# Fitting a nanobody to a helical surface of mixed chemistry

How does a binder cover nonpolar side chains without stranding the charges beside them? The target, UPF0342 protein GX693_02970 from Bacillota, poses this problem on a mostly helical surface where leucine, methionine and tyrosine lie among acidic and basic residues. Burying nonpolar surface usually pays, but a charge stripped of water needs a partner.

Target sequence: MNPYDLAHQLSKALQSSSQFVSFKQAQDKIKSDPSAQEMLVDFRRQQLQLQRQMMAGLEVAPEQEEKLEKLHSIINMNAYIKEFMEAEYRLAVLMRDIEKIIADSLVGLVDPKLFSASLEDLMGEAEEEEEEEK

Starting nanobody: QVQLVESGGGLVQAGGSLRLSCAASRSISILPVVGWYRQAPGKQRELVADILNPDITYYADSVKGRFTIARDNAKNTAYLQMNSLKPEDTAVYYCNAKLNPLGSSELWGQGTQVTVSS

Folding the sequences together gives this model.
Amino acid sequence: MNPYDLAHQLSKALQSSSQFVSFKQAQDKIKSDPSAQEMLVDFRRQQLQLQRQMMAGLEVAPEQEEKLEKLHSIINMNAYIKEFMEAEYRLAVLMRDIEKIIADSLVGLVDPKLFSASLEDLMGEAEEEEEEEK
Amino acid sequence: QVQLVESGGGLVQAGGSLRLSCAASRSISILPVVGWYRQAPGKQRELVADILNPDITYYADSVKGRFTIARDNAKNTAYLQMNSLKPEDTAVYYCNAKLNPLGSSELWGQGTQVTVSS
Repeated sequence: MNPYDLAHQLSKALQSSSQFVSFKQAQDKIKSDPSAQEMLVDFRRQQLQLQRQMMAGLEVAPEQEEKLEKLHSIINMNAYIKEFMEAEYRLAVLMRDIEKIIADSLVGLVDPKLFSASLEDLMGEAEEEEEEEK
Repeated sequence: QVQLVESGGGLVQAGGSLRLSCAASRSISILPVVGWYRQAPGKQRELVADILNPDITYYADSVKGRFTIARDNAKNTAYLQMNSLKPEDTAVYYCNAKLNPLGSSELWGQGTQVTVSS
């Protein structure tokens, strides 16, 4: 039994999961409603701008925060968008759980005597990488 | 720059309660997912609970029924109410916020120590 065959089976299982199916159904409802689609796309654009600013270490403008707050309040009133965001979150939880299972298989594999602490912060020791030794 | 600051940790006897707070330097309403992770000595960091704005929650099995997560967007704060604490809940607790549930962009706090004595 090799890991690649099992990974393909995992992929098929993901596609039949309730999280995947709910996400696809919620997405299709958004695509059928131009008003909902436009609101979601606008919200996502603002999220992307925020993400880029955070990655660049830039300050978030108060006007951008206010716009996102207003958009978020409005989209939570739309039943299709609310359903979609809930489905997205539940899919993310499933993916995070699977990533942890895979990452846990590597715990204890690498002998720390052969490496400074850098490898240990891949999946469970992020604190050491953020504030390397003082 | 957006920062997360935890408070409310400390020493408590088993069966006791603590409430952790996570204050954001900017509005948390723009942070769709806010949550708490914990790391005990010698163990990997694990998710305790998180909340999708405004009120969709997830709890690790080990804390279900004992812990409650909430967010107060008006105060830019998320809370973790921890009841019926056990010695195995002893850990450093970290606040975490994600901009996109499926993406990789996230913020971490500095951590607050929770110690539960038997």

All structures and changes in binding described here are computed, and none is measured. Numbering is sequential along each chain, rather than by an antibody scheme. Mutations are always in the nanobody, and each candidate is built on and compared with the template, the best design so far.

## 1. Positions 53 and 56

Mutating N to G at position 53 and I to H at position 56 gives a candidate that ranks worse. In the template's CDR2, N53 hydrogen-bonds to target H72, and I56 lies against target E86 and Y89. Glycine cannot supply that side-chain bond, but the candidate has no reliable pose, so the cause stays uncertain.

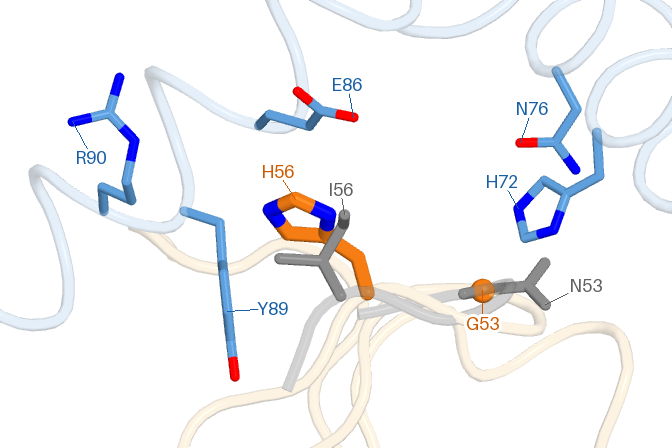
N to G at 53 and I to H at 56 near target H72, E86 and Y89, with old side chains gray, new ones orange and target residues blue. In every panel, a dashed line is a polar contact in that particular model; the description keeps to bonds found in a majority of the models.

## 2. Positions 30 and 99

With I to Y at position 30 and L to K at position 99, the ranking hardly moves. In CDR1, residue 30 keeps target L50 and L68 and trades E65 for M54 and Q47. In CDR3, K99 hydrogen-bonds to target Q51 but gives up leucine's contacts with L50 and M54. The pose shifts, and gains may offset losses. The template stays.

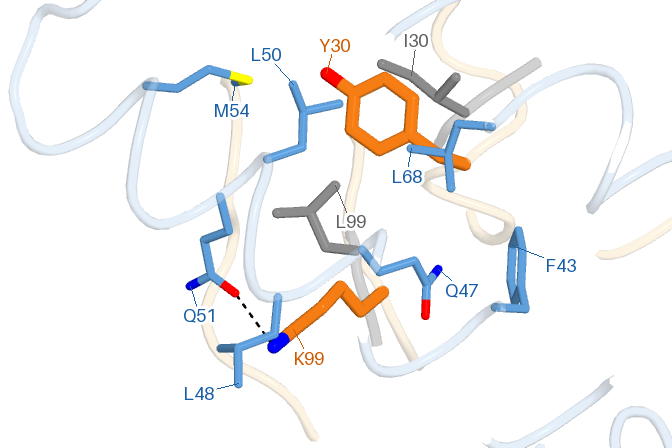
I to Y at 30 and L to K at 99, near target Q47, L50, Q51 and M54.

## 3. Positions 54 and 102

P to Y at position 54, together with L to V at position 102, leaves predicted affinity about the same. Either residue at 54 only grazes target N76. In CDR3, L102 reaches target E88, L91 and A92, whereas the shorter valine keeps only A92 in a shifted pose. Leucine's extra reach may be worth little. Neither mutation is adopted.

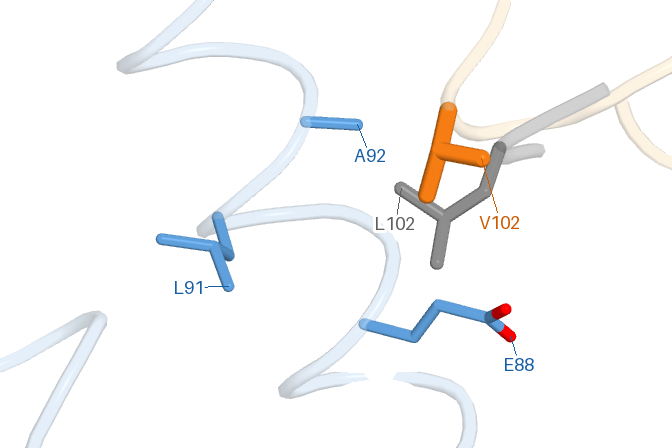
L to V at 102, beside target E88, L91 and A92.

## 4. Positions 50 and 99

The candidate with D to W at position 50 and L to R at position 99 is predicted to bind far more weakly. The template's D50 hydrogen-bonds to target Y89, while L99 covers target L50, Q51 and M54. Added bulk or charge could disturb either site, but no dependable pose emerges to say which.

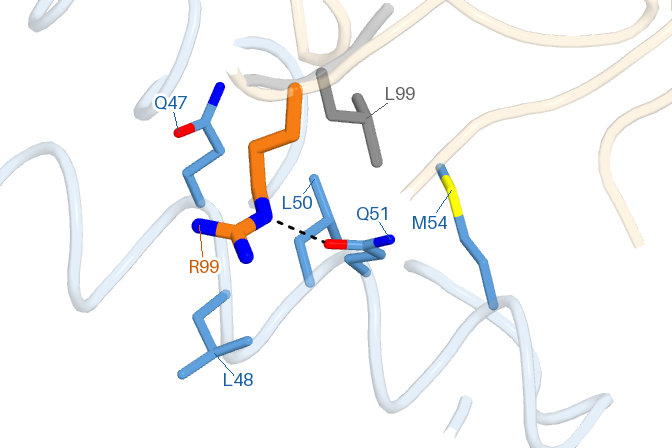
L to R at 99, with target Q47, L50, Q51 and M54.

## 5. Positions 29 and 58

S to F at position 29 and Y to D at position 58 are together expected to enhance affinity. Residue 29 exchanges a hydrogen bond to target E69 for ring packing against L68, E69 and H72. D58 retains tyrosine's contact with target V93, bonds to Y89 through the backbone and forms a salt bridge with R96. Either added burial or charge pairing could account for the gain. This becomes the template.

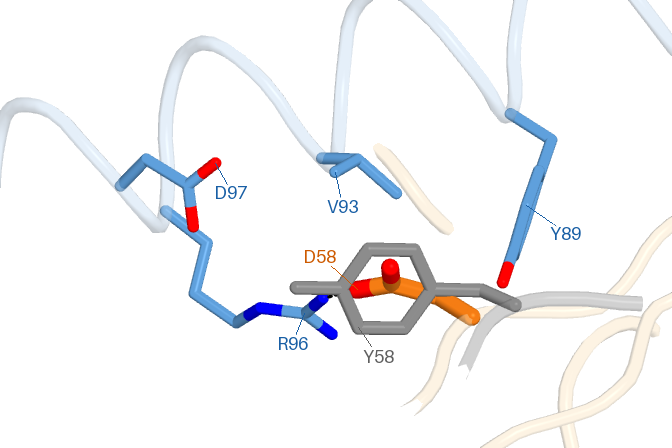
Y to D at 58, near target Y89, V93, R96 and D97.

## 6. Position 56

On its own, I to N at position 56 is predicted to stabilize the complex. Asparagine still rests on target E86 and Y89 and adds a hydrogen bond to R90. An amide plausibly suits this charged neighborhood better than a hydrocarbon of similar size, although contacts elsewhere also change. N56 is carried forward.

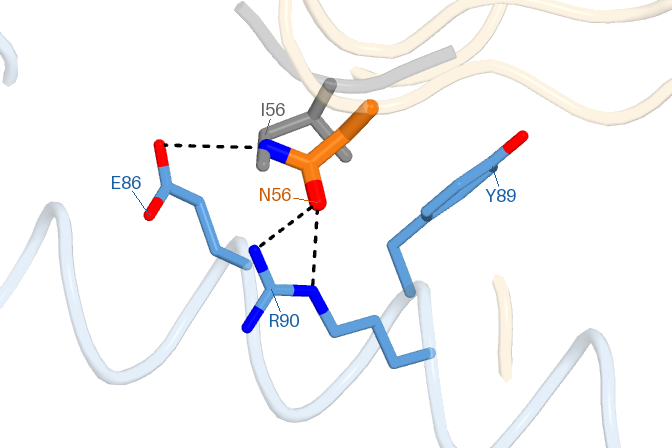
I to N at 56, beside target E86, Y89 and R90.

## 7. Positions 52 and 99

Changing L to F at position 52 and L to Y at position 99 yields a design predicted to bind more tightly. F52 keeps target E86 and Y89 and extends to M85, whose sulfur-containing side chain is a good partner for a ring. Y99 stays against target Q51 and makes a backbone hydrogen bond to Q47. Their separate contributions are unknown, and both enter the template.

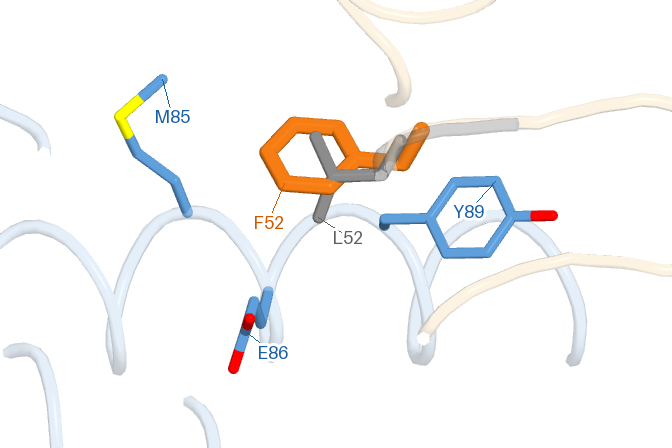
L to F at 52, with target M85, E86 and Y89.

## 8. Positions 28, 99 and 102

I to L at position 28, Y to G at position 99 and L to K at position 102 jointly rank better. Residue 28 has no persistent target contact before or after, and G99 loses the bond to target Q47 and scarcely meets Q51. Residue 102 moves off target E88 and L91 to lie along A92, M95 and R96, forming a salt bridge with E99. Lysine's greasy stem and charged tip suit that arrangement, though its effect is not isolated. All three mutations are retained.

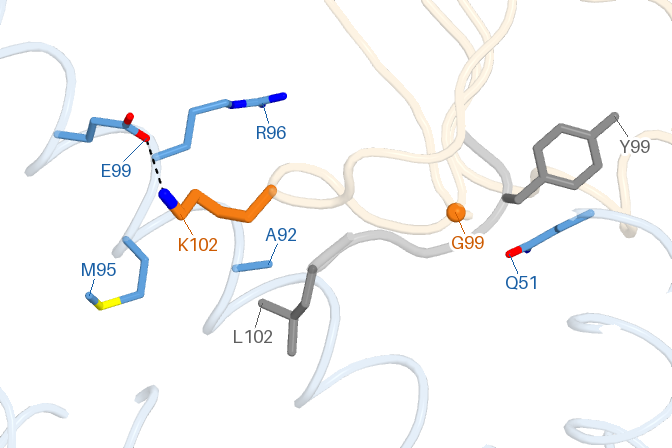
L to K at 102 and Y to G at 99 near target Q51, A92, M95, R96 and E99, with the old binder laid onto the new pose.

## 9. Positions 26 and 105

R to Y at position 26 with S to V at position 105 makes no clear difference to predicted binding. R26 forms a salt bridge with target E65 and hydrogen-bonds to the V60 backbone, whereas Y26 lies on M54 instead. V105 touches target Q51 and M55, as serine does. New nonpolar packing may compensate for the lost polar bonds. The template is unchanged.

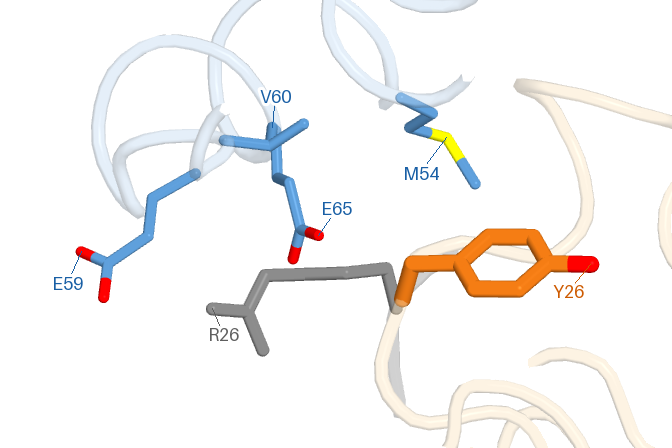
R to Y at 26, among target M54, E59, V60 and E65.

## 10. Positions 29, 52 and 102

F to S at position 29, F to L at position 52 and K to L at position 102 restore starting residues and are expected to reduce affinity. S29 gains a hydrogen bond to target H72 but leaves E69, L52 falls short of target M85, and L102 cannot pair with target E99. The result supports the template's residues as a group without singling one out.

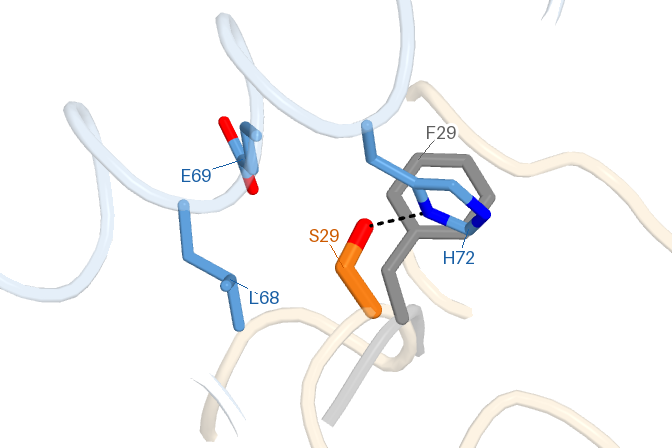
F to S at 29, beside target L68, E69 and H72.

## 11. Positions 26, 27 and 56

Combining R to L at position 26, S to P at position 27 and N to D at position 56 is predicted to destabilize the complex greatly. The template's R26 and S27 engage target E65, and S27 also bonds to E69. Proline has no hydroxyl or backbone NH to donate, and D56 would put an acid near target E86 as well as R90. Without a trustworthy pose, these remain possible causes.

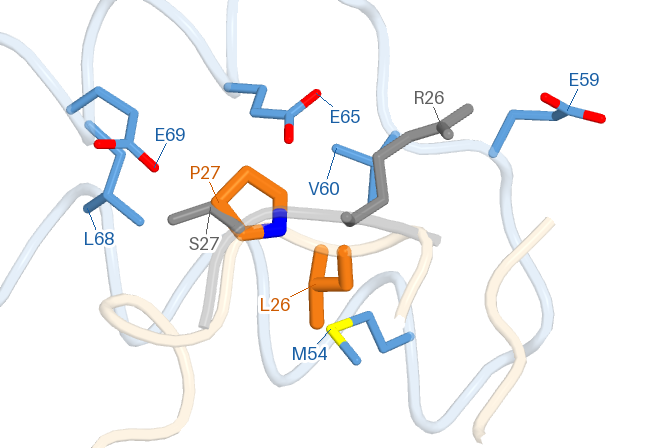
R to L at 26 and S to P at 27 near target V60, E65 and E69, with the variant laid onto the earlier design's pose.

## 12. Position 56

With N to Y at position 56, the nanobody is predicted to bind more weakly. Tyrosine sits on target E86 and Y89 but loses the hydrogen bond to R90. Isoleucine also lacks that bond and ranks below asparagine, suggesting that a well-placed polar group matters more here than bulk. N56 stays.

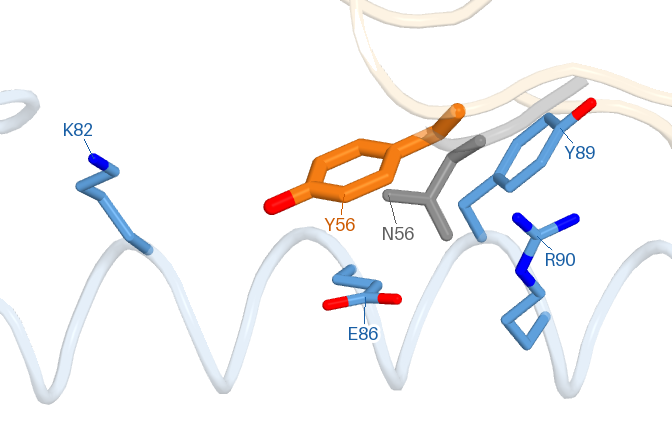
N to Y at 56, with target K82, E86, Y89 and R90.

## 13. Positions 30, 100 and 107

A candidate carrying I to V at position 30, N to F at position 100 and L to E at position 107 ranks worse. V30 preserves isoleucine's contacts, and F100 gains packing on target E88 and Y89, which asparagine lacks. E107, however, abandons leucine's hold on target M54 and M55. A carboxylate is a poor partner for methionines, making this a plausible but unproven cause.

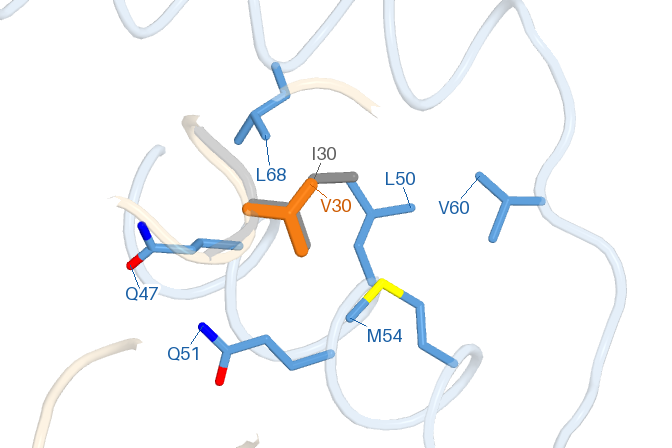
I to V at 30, among target L50, Q51, M54 and L68.

## 14. Position 27

The single mutation S to D at position 27 is expected to reduce affinity. Serine hydrogen-bonds to target E69 and, through the backbone, to E65. Aspartate loses both partners and bonds to target H72 instead. Repulsion from the glutamates is the likely reason, and the template keeps serine.

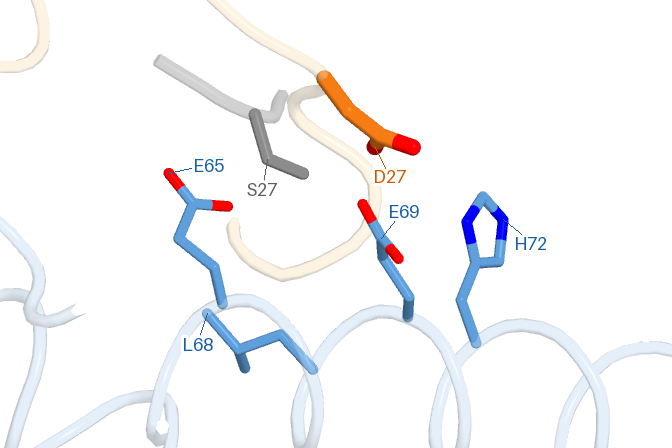
S to D at 27, near target E65, E69 and H72.

## 15. Positions 26 and 51

Weaker binding is predicted for R to L at position 26 with I to L at position 51. L26 touches target M54, V60 and E65 but lacks arginine's salt bridge and hydrogen bond. Residue 51 only brushes target Y89 in either form. Since candidate 9 tolerates losing the same bonds, their loss is an incomplete explanation; tyrosine may compensate better, or L51 may disturb CDR2.

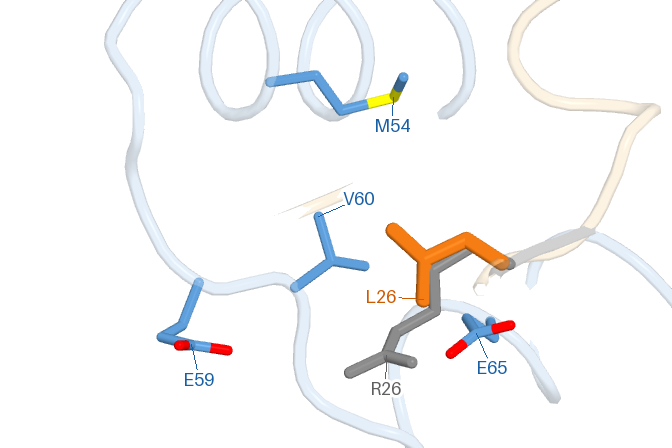
R to L at 26, beside target M54, V60 and E65.

## 16. Positions 32 and 107

P to R at position 32 and L to K at position 107 rank far worse. Where proline scarcely meets the target, R32 packs against Q47 and forms a salt bridge with E88, but also approaches the like-charged target R44. K107 keeps target M55 and loses M54. The pose shifts and S27 loses its bond to target E69. Repulsion, altered loop shape and lost packing could all contribute.

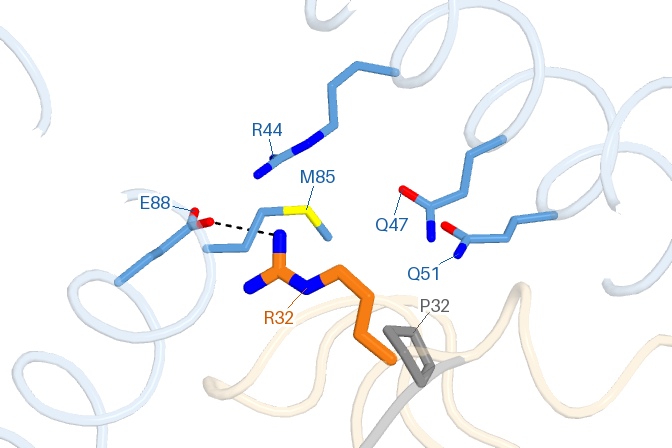
P to R at 32, near target R44, Q47 and E88.

## 17. Position 99

G to V at position 99 is predicted to destabilize the complex. Valine adds packing on target Q51 and M55, yet the nanobody's R26 and S27 lose packing against the target's E65 and E69 patch. The branched side chain may nudge the binder out of its fit, so a local gain need not help overall. Glycine remains.

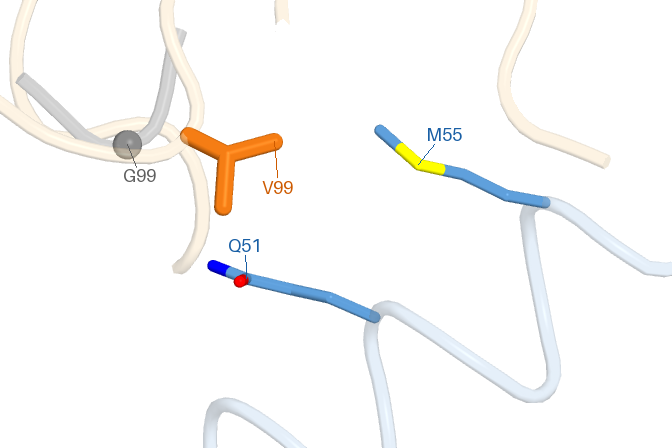
G to V at 99, beside target Q51 and M55.

## 18. Positions 31, 51 and 52

Much lower affinity is expected from L to I at position 31, I to V at position 51 and F to P at position 52. In the template, L31 contacts target Q51 and M54, I51 is marginal to the interface, and F52 covers target M85, E86 and Y89. Proline would remove that ring and constrain CDR2, but no credible pose is available to confirm this.

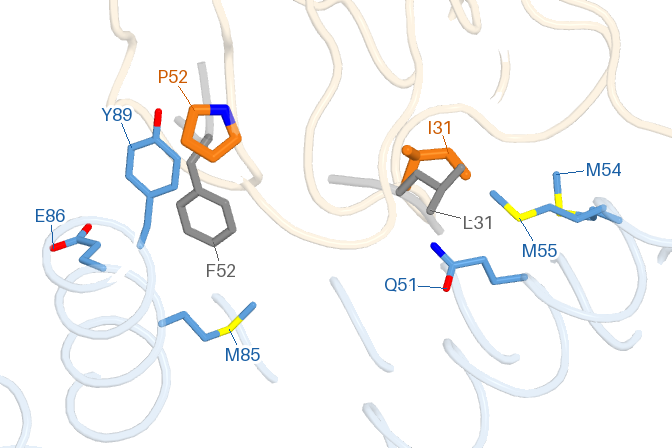
F to P at 52 and L to I at 31, with target Q51, M54, M85, E86 and Y89.

## What this target asks of a binder

The best design is candidate 8, which ranks far better than the start and has a confidently predicted interface. It carries the mutations L28, F29, F52, N56, D58, G99 and K102.

Final nanobody: QVQLVESGGGLVQAGGSLRLSCAASRSLFILPVVGWYRQAPGKQRELVADIFNPDNTDYADSVKGRFTIARDNAKNTAYLQMNSLKPEDTAVYYCNAKGNPKGSSELWGQGTQVTVSS

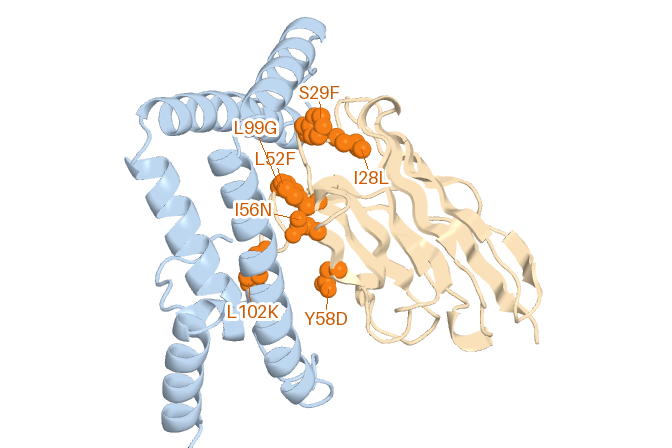
The final complex, with the target pale blue, the binder pale orange and side chains that differ from the start as orange spheres.

The predictions favor nonpolar cover for target L50, M54, M55 and L68, supplied by binder I30, L31 and L107. They also favor aromatic rings at 29, against target H72, and at 52, against target M85 and Y89, though these are tested only in combinations. Binder V33, D50 and P101 also surround target Y89.

Around this packing, the models prefer matched polar partners: binder S27 for target E65 and E69, N56 for target R90, D58 for target R96 and K102 for target E99. Binder R26 pairs with target E65, though tyrosine is tolerated alongside V105.

Single mutations argue against an acid at 27, isoleucine or tyrosine at 56, and valine in place of glycine at 99. Combined mutations suggest, less firmly, avoiding charge at 107, arginine at 32, tryptophan at 50 and proline at 27 or 52.